Side-chain replacements in a minibinder against a thioredoxin family protein

The target is a thioredoxin family protein: MSKVLVEFINTCPTCDGYSSYLKELQETYKDKIEVKLYYAGKDFDYLAKYGMVDRGTLIINEKNRYDVLSKKLIEQEIKKAIETPNS

The starting binder is: SLSSATINEIIDEIAKFFLRIAASPKADKAVDKAAKKYDYGFDARKFMKEVKKMSLKELKKKMKKAVDKSEDKAEMLERYQALGIHVANAIRQ

This is the structural model for those sequences.
């Protein structure tokens, strides 16, 4: 049973709300998702995979990228990925 | 830990980003804002001016040399990344 990988690159203080929300979703969806948070300016491990970004960027299952975000969009796309995994 | 191959990949991505943001007409002002707020351990204004005159290959070589000379390679990479992000954020203001 595959987990949905949810990665978020936090690029500025306005992204902190999304990082916090993703931690809440990690608790809600537990075994169904894995949340990894990267803080630009501190973490650089993601750069080889995703490159530099200049705004908060959500990546689902290493392929679907979103940089125009809302809490609604974030949960909708996570739920969608849970229901239709591509692993 | 950071292998040499991984360092090169990170440098490539950061260098491409520097070239993109250095092309912005707002870049000089954005660099000034970043340099007033943060100490990157090198002259950010001078560095970004040099970026404007470099190819990707030249920039990667310059950055690799600085990282290789650093006592803490990860910290040097973090400083480069931070400069890029801070300048990009200032361009968007």
């Amino acid at each position: 049973m595959s987990k949905v990988l949810v990665e978020f690159i936090n690029t500025c203080p306005t992204c902190d709300g999304y990082s916090s929300y993703l931690k809440e979703l990690q608790e809600t969806y537990k075994d169904k998702i894995e949340v990894k948070l990267y803080y630009a300016g501190k973490d650089f491990d993601y750069l080889a995979k995703y490159g530099m970004v200049d705004r908060g960027t959500l990546i689902i299952n290493e392929k679907n990228r979103y940089d125009v975000l809302s809490k609604k969009l974030i949960e909708q796309e996570i739920k969608k990925a849970i229901e239709t995994p591509n692993s | 830990s950071l292998s040499s191959a991984t360092i090169n990949e990170i440098i490539d991505e950061i260098a491409k980003f520097f070239l993109r943001i250095a092309a912005s007409p707002k870049a000089d002002k954005a660099v000034d804002k970043a340099a007033k707020k943060y100490d990157y351990g090198f002259d950010a204004r001078k560095f970004m001016k040099e970026v404007k005159k470099m190819s990707l290959k030249e920039l990667k070589k310059k950055m690799k040399k600085a990282v290789d000379k650093s006592e803490d390679k990860a910290e040097m990479l973090e400083r480069y990344q931070a400069l890029g992000i801070h300048v990009a954020n200032a361009i968007r203001q």

All structures and outcomes here are computed predictions, and none comes from an experiment.

1. At first look, Ala74Glu+Gln81Arg seems to hurt predicted binding badly relative to the template, meaning the best design so far, here the starting binder. Both positions lie in binder helix 5. Ala74 rests against target Phe44, while Gln81 touches target Phe44, Leu47 and Met52 and hydrogen-bonds to Tyr46 and the Asp43 backbone. The mutant cannot be placed reliably on the target. A long, charged arginine may fit poorly among those largely hydrophobic residues, but this pair cannot separate the two effects. Neither replacement is kept.

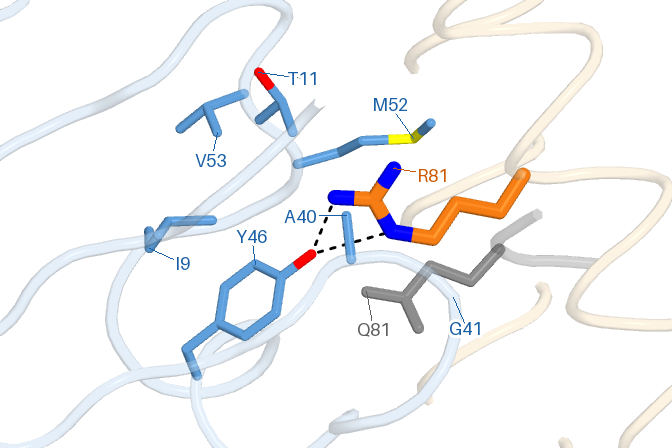
Gln81Arg, with the old side chain in gray, the new one in orange, and target residues including Ala40, Tyr46 and Met52 in blue. The close-ups each come from a single predicted structure, whose polar contacts are dashed; the text counts only contacts that most of the models share.

2. For the binder carrying Ala82Leu, predicted association with the target is strongly favored over that of the template. In helix 5, alanine grazes target Gly41, and leucine just reaches target Ala40. Binder Asn89 gains a hydrogen bond to the target Asp54 backbone, while some contacts with target Gly51, Met52 and Asp54 disappear. Leucine may reseat the helix, though the contacts do not explain so large a gain. This mutant becomes the template.

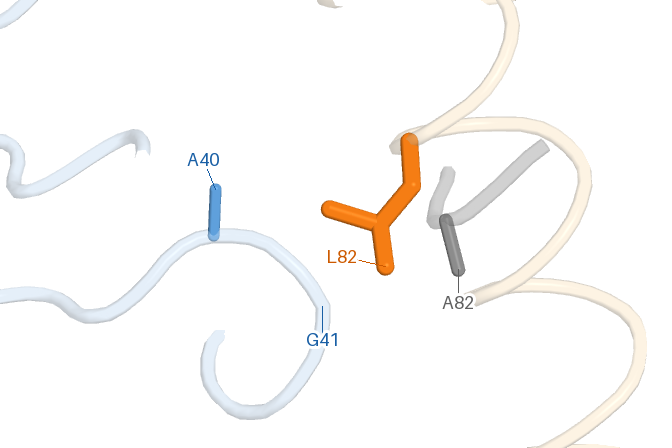
Ala82Leu beside target Ala40 and Gly41.

3. The Ile85Asn+Ala88Glu mutant is assessed next, and its modelled binding is far weaker than the template's. Both original helix 5 residues lie against target Asp54, and the mutant has no dependable binding geometry. Glutamate beside that aspartate could be repelled, and asparagine gives up nonpolar surface, so either could be responsible. The template stands.

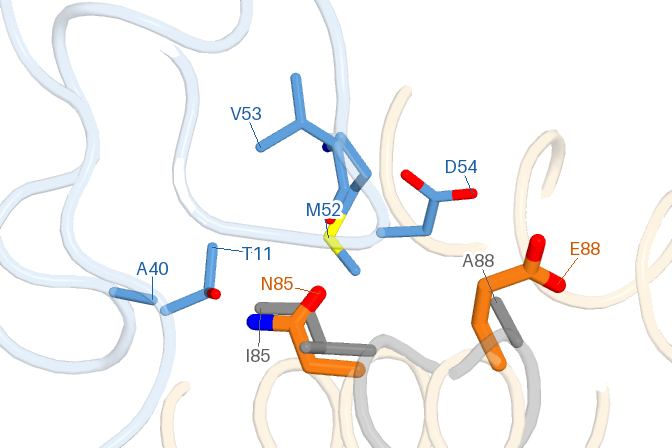
Ile85Asn+Ala88Glu with target residues including Thr11, Met52 and Asp54.

4. Ala88Tyr+Asn89Asp seems to hurt predicted binding severely. In the template, binder Ala88 touches target Asp54 and binder Asn89 hydrogen-bonds to its backbone. The mutant's placement is too uncertain to read contacts from. The pair plausibly brings both bulk and negative charge against an acidic loop residue, and it is dropped.

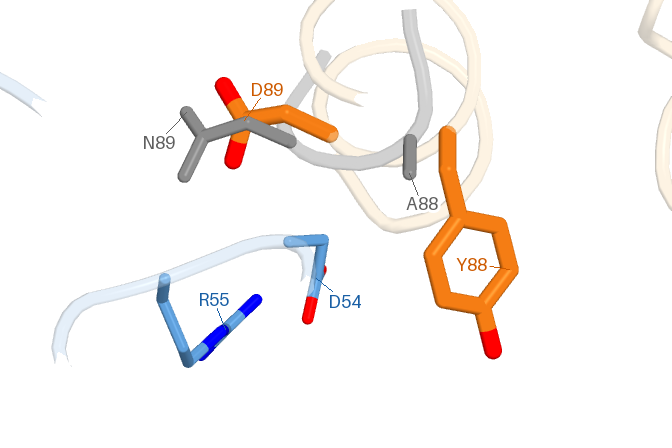
Ala88Tyr+Asn89Asp near target Asp54 and Arg55.

5. With Glu78Gly, computed association is strongly disfavored relative to the template. The helix 5 glutamate leans on target Gly41, whereas glycine only brushes target Phe44 and Leu47. The whole binder shifts, making some new contacts but taking its Ile10 and Leu77 off target Phe44. The cost may come from that rearrangement in this particular template more than from the missing side chain itself. Glu78 stays.

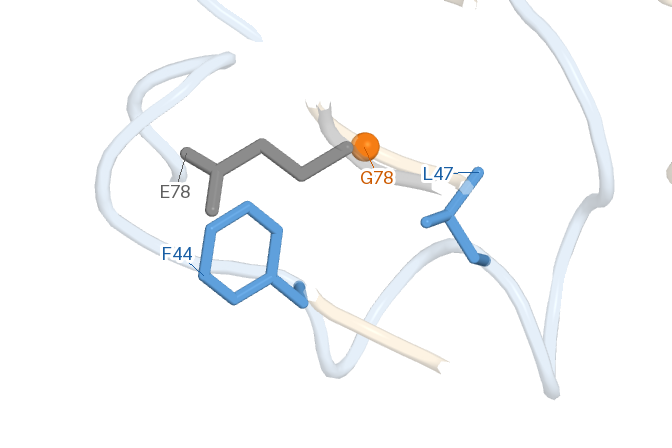
Glu78Gly with target Phe44 and Leu47, the old binder superimposed on the new pose.

6. Here the mutant is Ile10Trp, and its predicted binding is much weaker than the template's. Isoleucine in helix 1 meets target Phe44, and tryptophan reaches Leu47 as well. Elsewhere, binder Arg92 settles against target Asp54, but binder Asn89 loses its hydrogen bond to that residue's backbone. The large ring may disturb how the binder sits despite touching more of the target. It is not retained.

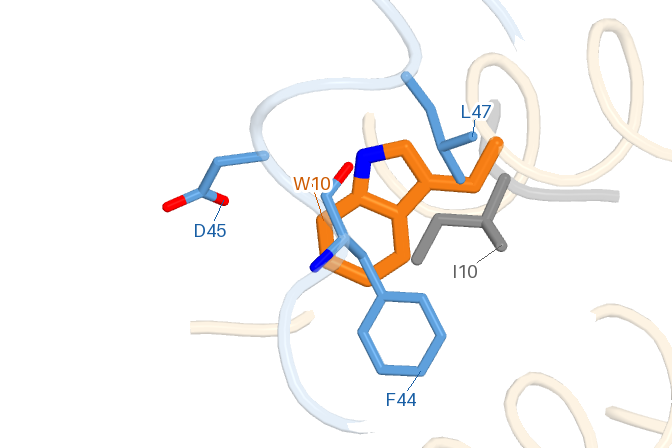
Ile10Trp with target Phe44, Asp45 and Leu47.

7. On inspection, Ala88His seems to hurt modelled binding greatly. Histidine keeps alanine's contact with target Asp54 and adds a hydrogen bond to it, and binder Arg92 also comes against Asp54. These contacts do not account for the loss. Because the replacement is made alone, it does suggest that position 88 prefers a small side chain. The template is unchanged.

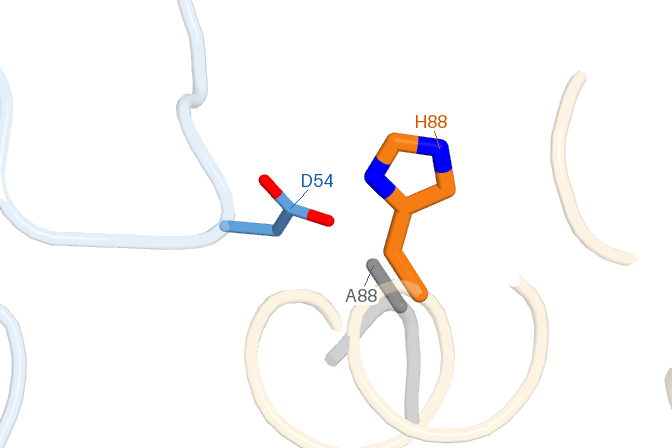
Ala88His beside target Asp54.

8. For the binder carrying Glu13Val+Phe17Tyr, predicted association is favored over the template's. In helix 1, valine keeps glutamate's contact with target Leu47 and adds Gly51, while tyrosine lies on target Met52 as phenylalanine does. Binder Ala88 eases away from target Asp54. A nonpolar valine may suit Leu47 better than a carboxylate does, but the gain belongs to the pair, and both replacements enter the template.

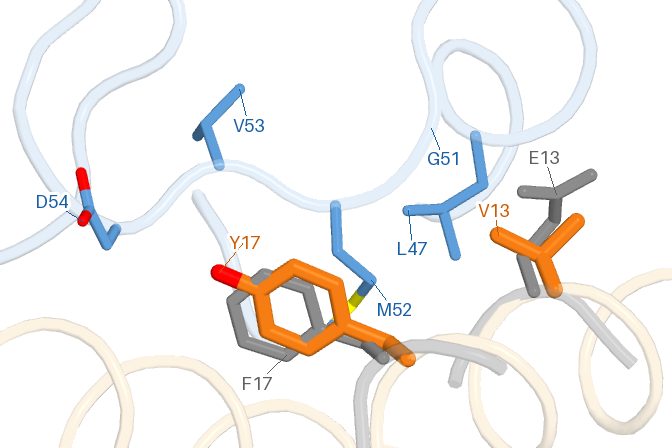
Glu13Val+Phe17Tyr with target residues including Leu47, Gly51 and Met52.

9. The mutant in question is Ile10Leu+Ala88Lys, whose computed binding is far weaker than the template's. Leucine keeps the contact with target Phe44 and adds Leu47. Lysine presses on target Asp54, which alanine now scarcely reaches. Binder Gln81 loses target Phe44, and binder Arg92 loses its salt bridge to target Asp67. Any attraction between lysine and aspartate is apparently outweighed, though the blame cannot be divided. Both replacements are discarded.

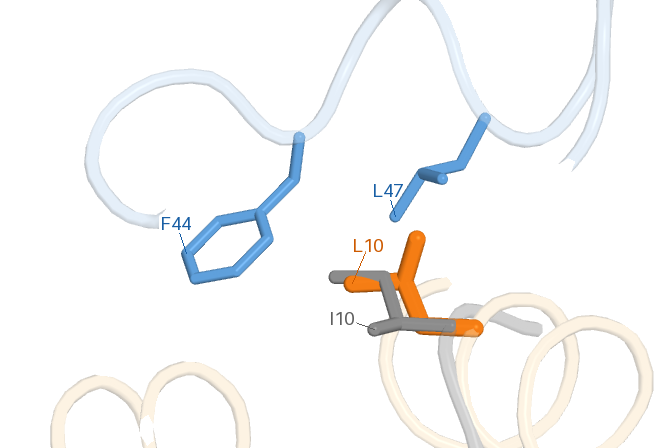
Ile10Leu with target Phe44 and Leu47.

10. Gln81Ser+Asn89His seems neutral for predicted binding. Binder Gln81 touches target Ala40, Phe44 and Met52 and hydrogen-bonds to Tyr46 and the Gly41 backbone, whereas serine makes only glancing contacts. Histidine gives up asparagine's hydrogen bond but lies against target Asp54 and Arg55, and binder Glu78 gains contact with target Lys42. Either the new contacts compensate, or those hydrogen bonds are worth less than they look. The template stays as it is.

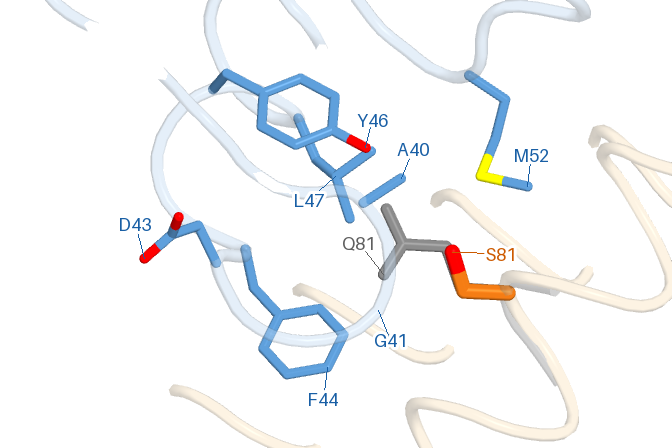
Gln81Ser among target residues including Gly41, Phe44, Tyr46 and Met52.

11. With Arg92Val, modelled association is heavily disfavored relative to the template. This helix 5 arginine forms salt bridges with target Asp54 and Asp67 and lies along target Arg55 despite their like charge. Valine hardly reaches Asp54 or Arg55. Losing a long, positive side chain that serves both acids is the likely cause, and Arg92 is retained.

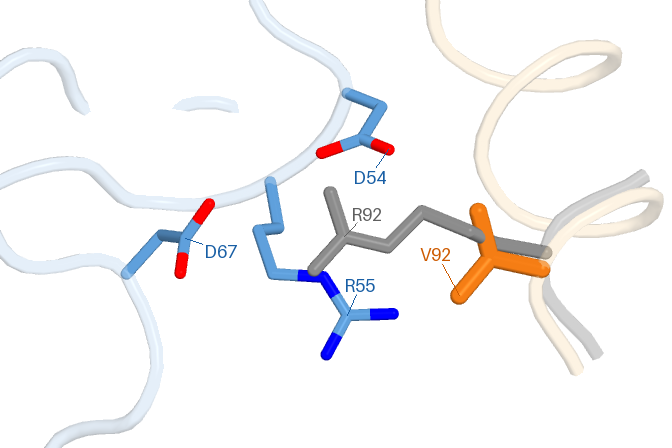
Arg92Val with target Asp54, Arg55 and Asp67.

12. The Leu77Ser mutant is examined here, and its predicted binding is weaker than the template's. Both side chains touch target Phe44 from helix 5, but a small hydroxyl-bearing residue presumably covers the aromatic ring less well than leucine. New contacts from binder Leu2 to target Phe44 and from binder Ile10 to target Leu47 do not make up the difference. Leu77 stays.

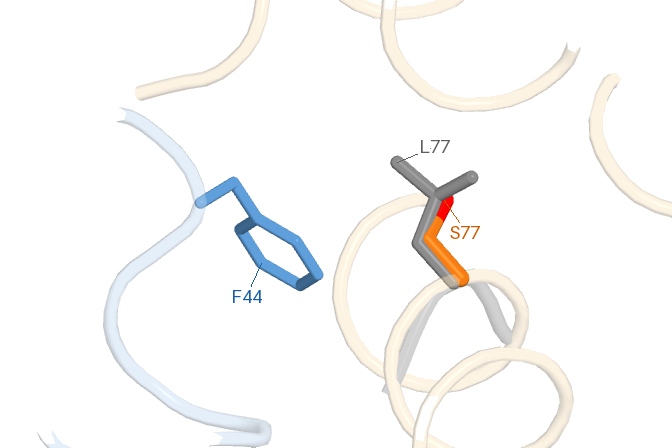
Leu77Ser beside target Phe44.

13. At a glance, Leu77Asn+Gln81His seems to hurt computed binding sharply. Asparagine still meets target Phe44, and histidine preserves glutamine's hydrogen bonds to target Gly41 and Tyr46. Binder Val13 loses target Gly51, while binder Leu2 gains target Phe44. Such modest changes explain little. A polar residue at 77 may again be costly, and the rigid histidine ring could contribute. Neither is carried forward.

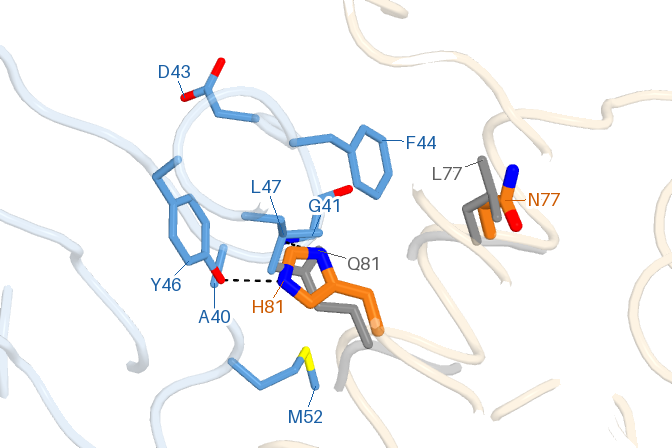
Leu77Asn+Gln81His with target residues including Gly41, Phe44, Tyr46 and Met52.

14. For the binder carrying Asn89Tyr, predicted association is on par with the template's. The hydrogen bond to the target Asp54 backbone goes, the ring lies against target Asp54 and Arg55, and binder Ala88 regains contact with Asp54. Ring contact can apparently stand in for the hydrogen bond, as it may with histidine. The template keeps Asn89.

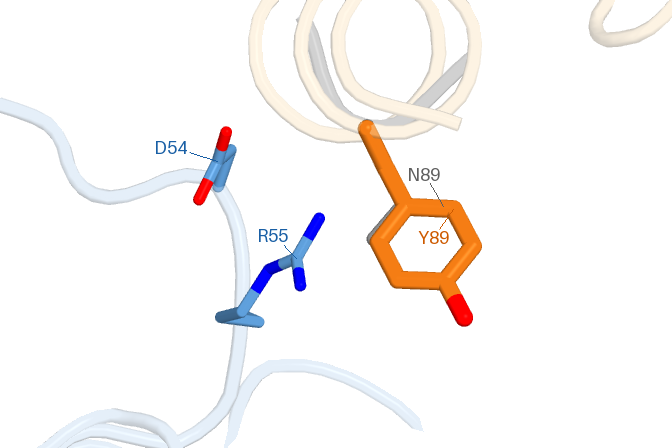
Asn89Tyr near target Asp54 and Arg55.

15. Now Ala74Glu is assessed alone, and its modelled binding roughly matches the template's. Alanine only skims target Phe44, and glutamate makes fuller contact to no evident benefit. This points to Gln81Arg as the likelier problem in mutant 1, although the template has changed since then. Ala74 remains.

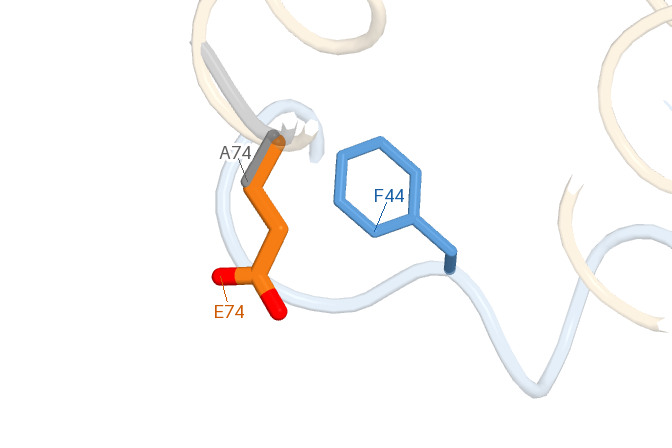
Ala74Glu beside target Phe44.

16. Taken alone, Ala88Tyr seems to hurt predicted binding badly. Tyrosine turns a marginal contact with target Asp54 into a full one, but binder Arg92 loses its contact with target Arg55 and its salt bridge to Asp67. Binder Gln81 also leaves target Phe44. The resemblance to mutant 9 suggests that bulk at 88 disturbs more useful interactions. The replacement is dropped.

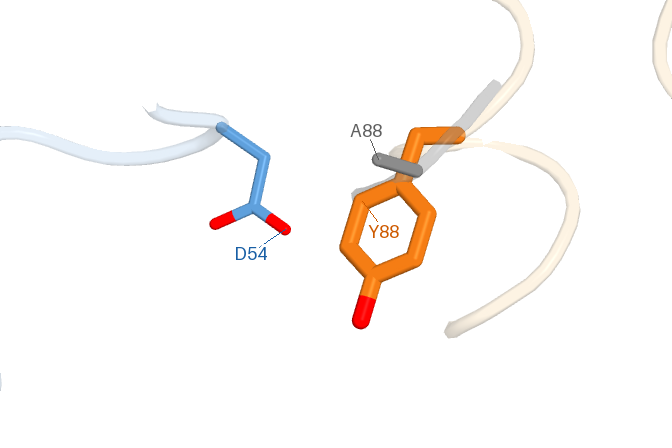
Ala88Tyr beside target Asp54.

17. With Glu78Gly on the current template, computed association is favored. Glutamate's contact with target Gly41 and salt bridge to Lys42 give way to faint contacts with Gly41 and Phe44. Binder Leu82 now nestles against target Ala40 and Gly41, and binder Gln81 gains a hydrogen bond to the target Asp43 backbone, so glycine may let helix 5 approach this loop. The only difference from mutant 5 is Glu13Val+Phe17Tyr, which perhaps steadies the binder against the shift seen there. This mutant becomes the template.

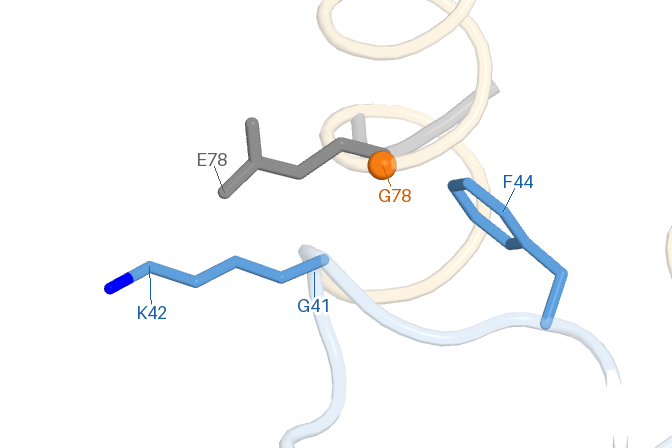
Glu78Gly with target Gly41, Lys42 and Phe44.

18. The mutant here is Leu2Tyr, and its expected binding is about equal to the template's. From a loop at the binder's N-terminus, leucine grazes target Phe44 and tyrosine lies more fully against it. Contact from a possibly mobile chain end may add little, and the replacement is not adopted.

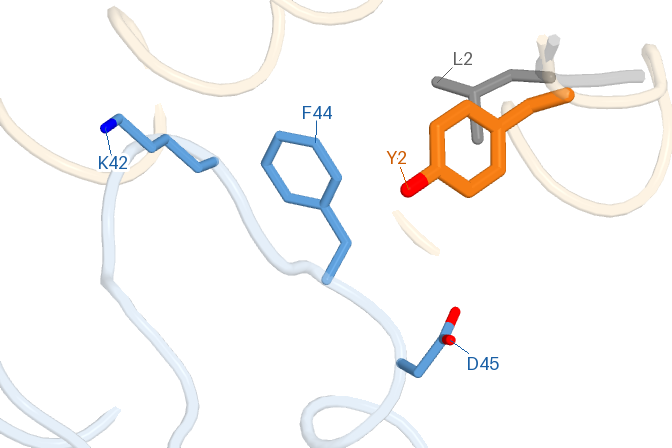
Leu2Tyr with target Lys42, Phe44 and Asp45.

19. Tyr17Val+Arg92Lys seems to hurt predicted binding. Valine still touches target Met52, and lysine keeps the salt bridge to target Asp54 but not the one to Asp67. Binder Asn89 gains contact with target Asp54, while binder Gln81 loses target Met52 and its hydrogen bond to Asp43. Lysine may be only a partial substitute for arginine's broad guanidinium group, though the smaller residue at 17 could also matter. Neither is kept.

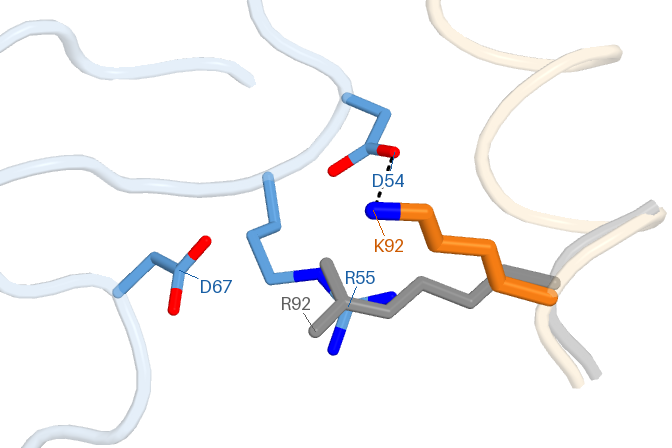
Arg92Lys with target Asp54, Arg55 and Asp67.

The best design overall is mutant 17, which carries Glu13Val+Phe17Tyr+Glu78Gly+Ala82Leu. Its interface is modelled with confidence, and its predicted binding is far stronger than that of the starting binder.

Its sequence is: SLSSATINEIIDVIAKYFLRIAASPKADKAVDKAAKKYDYGFDARKFMKEVKKMSLKELKKKMKKAVDKSEDKAEMLGRYQLLGIHVANAIRQ

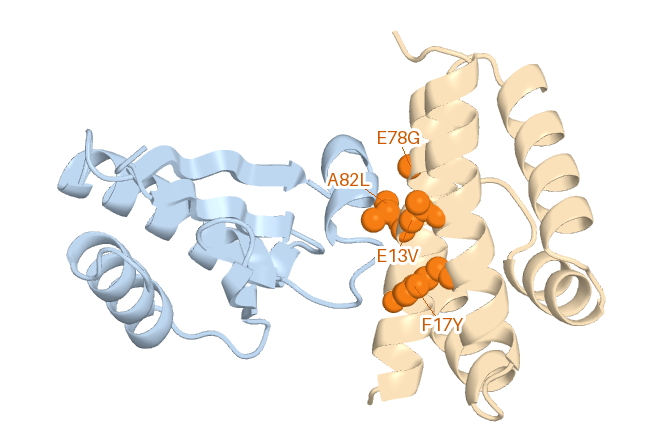
The final complex, with the target in pale blue, the binder in pale orange, and the side chains that differ from the start as orange spheres.

The predictions favor a binder that gives nonpolar cover to target Phe44, Leu47 and Met52. Binder Ile10 and Leu77 serve Phe44, while Val13 and Tyr17, favored as a pair, meet Leu47 and Met52. At target Ala40 and Gly41, they favor leucine at binder position 82, with glycine at 78 helping only in the template that has Val13 and Tyr17. Binder Gln81 supplies hydrogen bonds to that loop and to target Tyr46, although serine is tolerated alongside Asn89His. Target Asp54 and Asp67 are best served by arginine at binder position 92, with a small alanine at 88 and either asparagine or a ring at 89.

On the binder, the predictions argue against larger residues at 88, tryptophan at 10, a polar residue at 77, a short uncharged one at 92 and probably arginine at 81. Acidic replacements near target Asp54 are also suspect, though they appear only in pairs. Extra contact alone is a poor guide to predicted binding, so each replacement is best judged by what happens across the whole interface.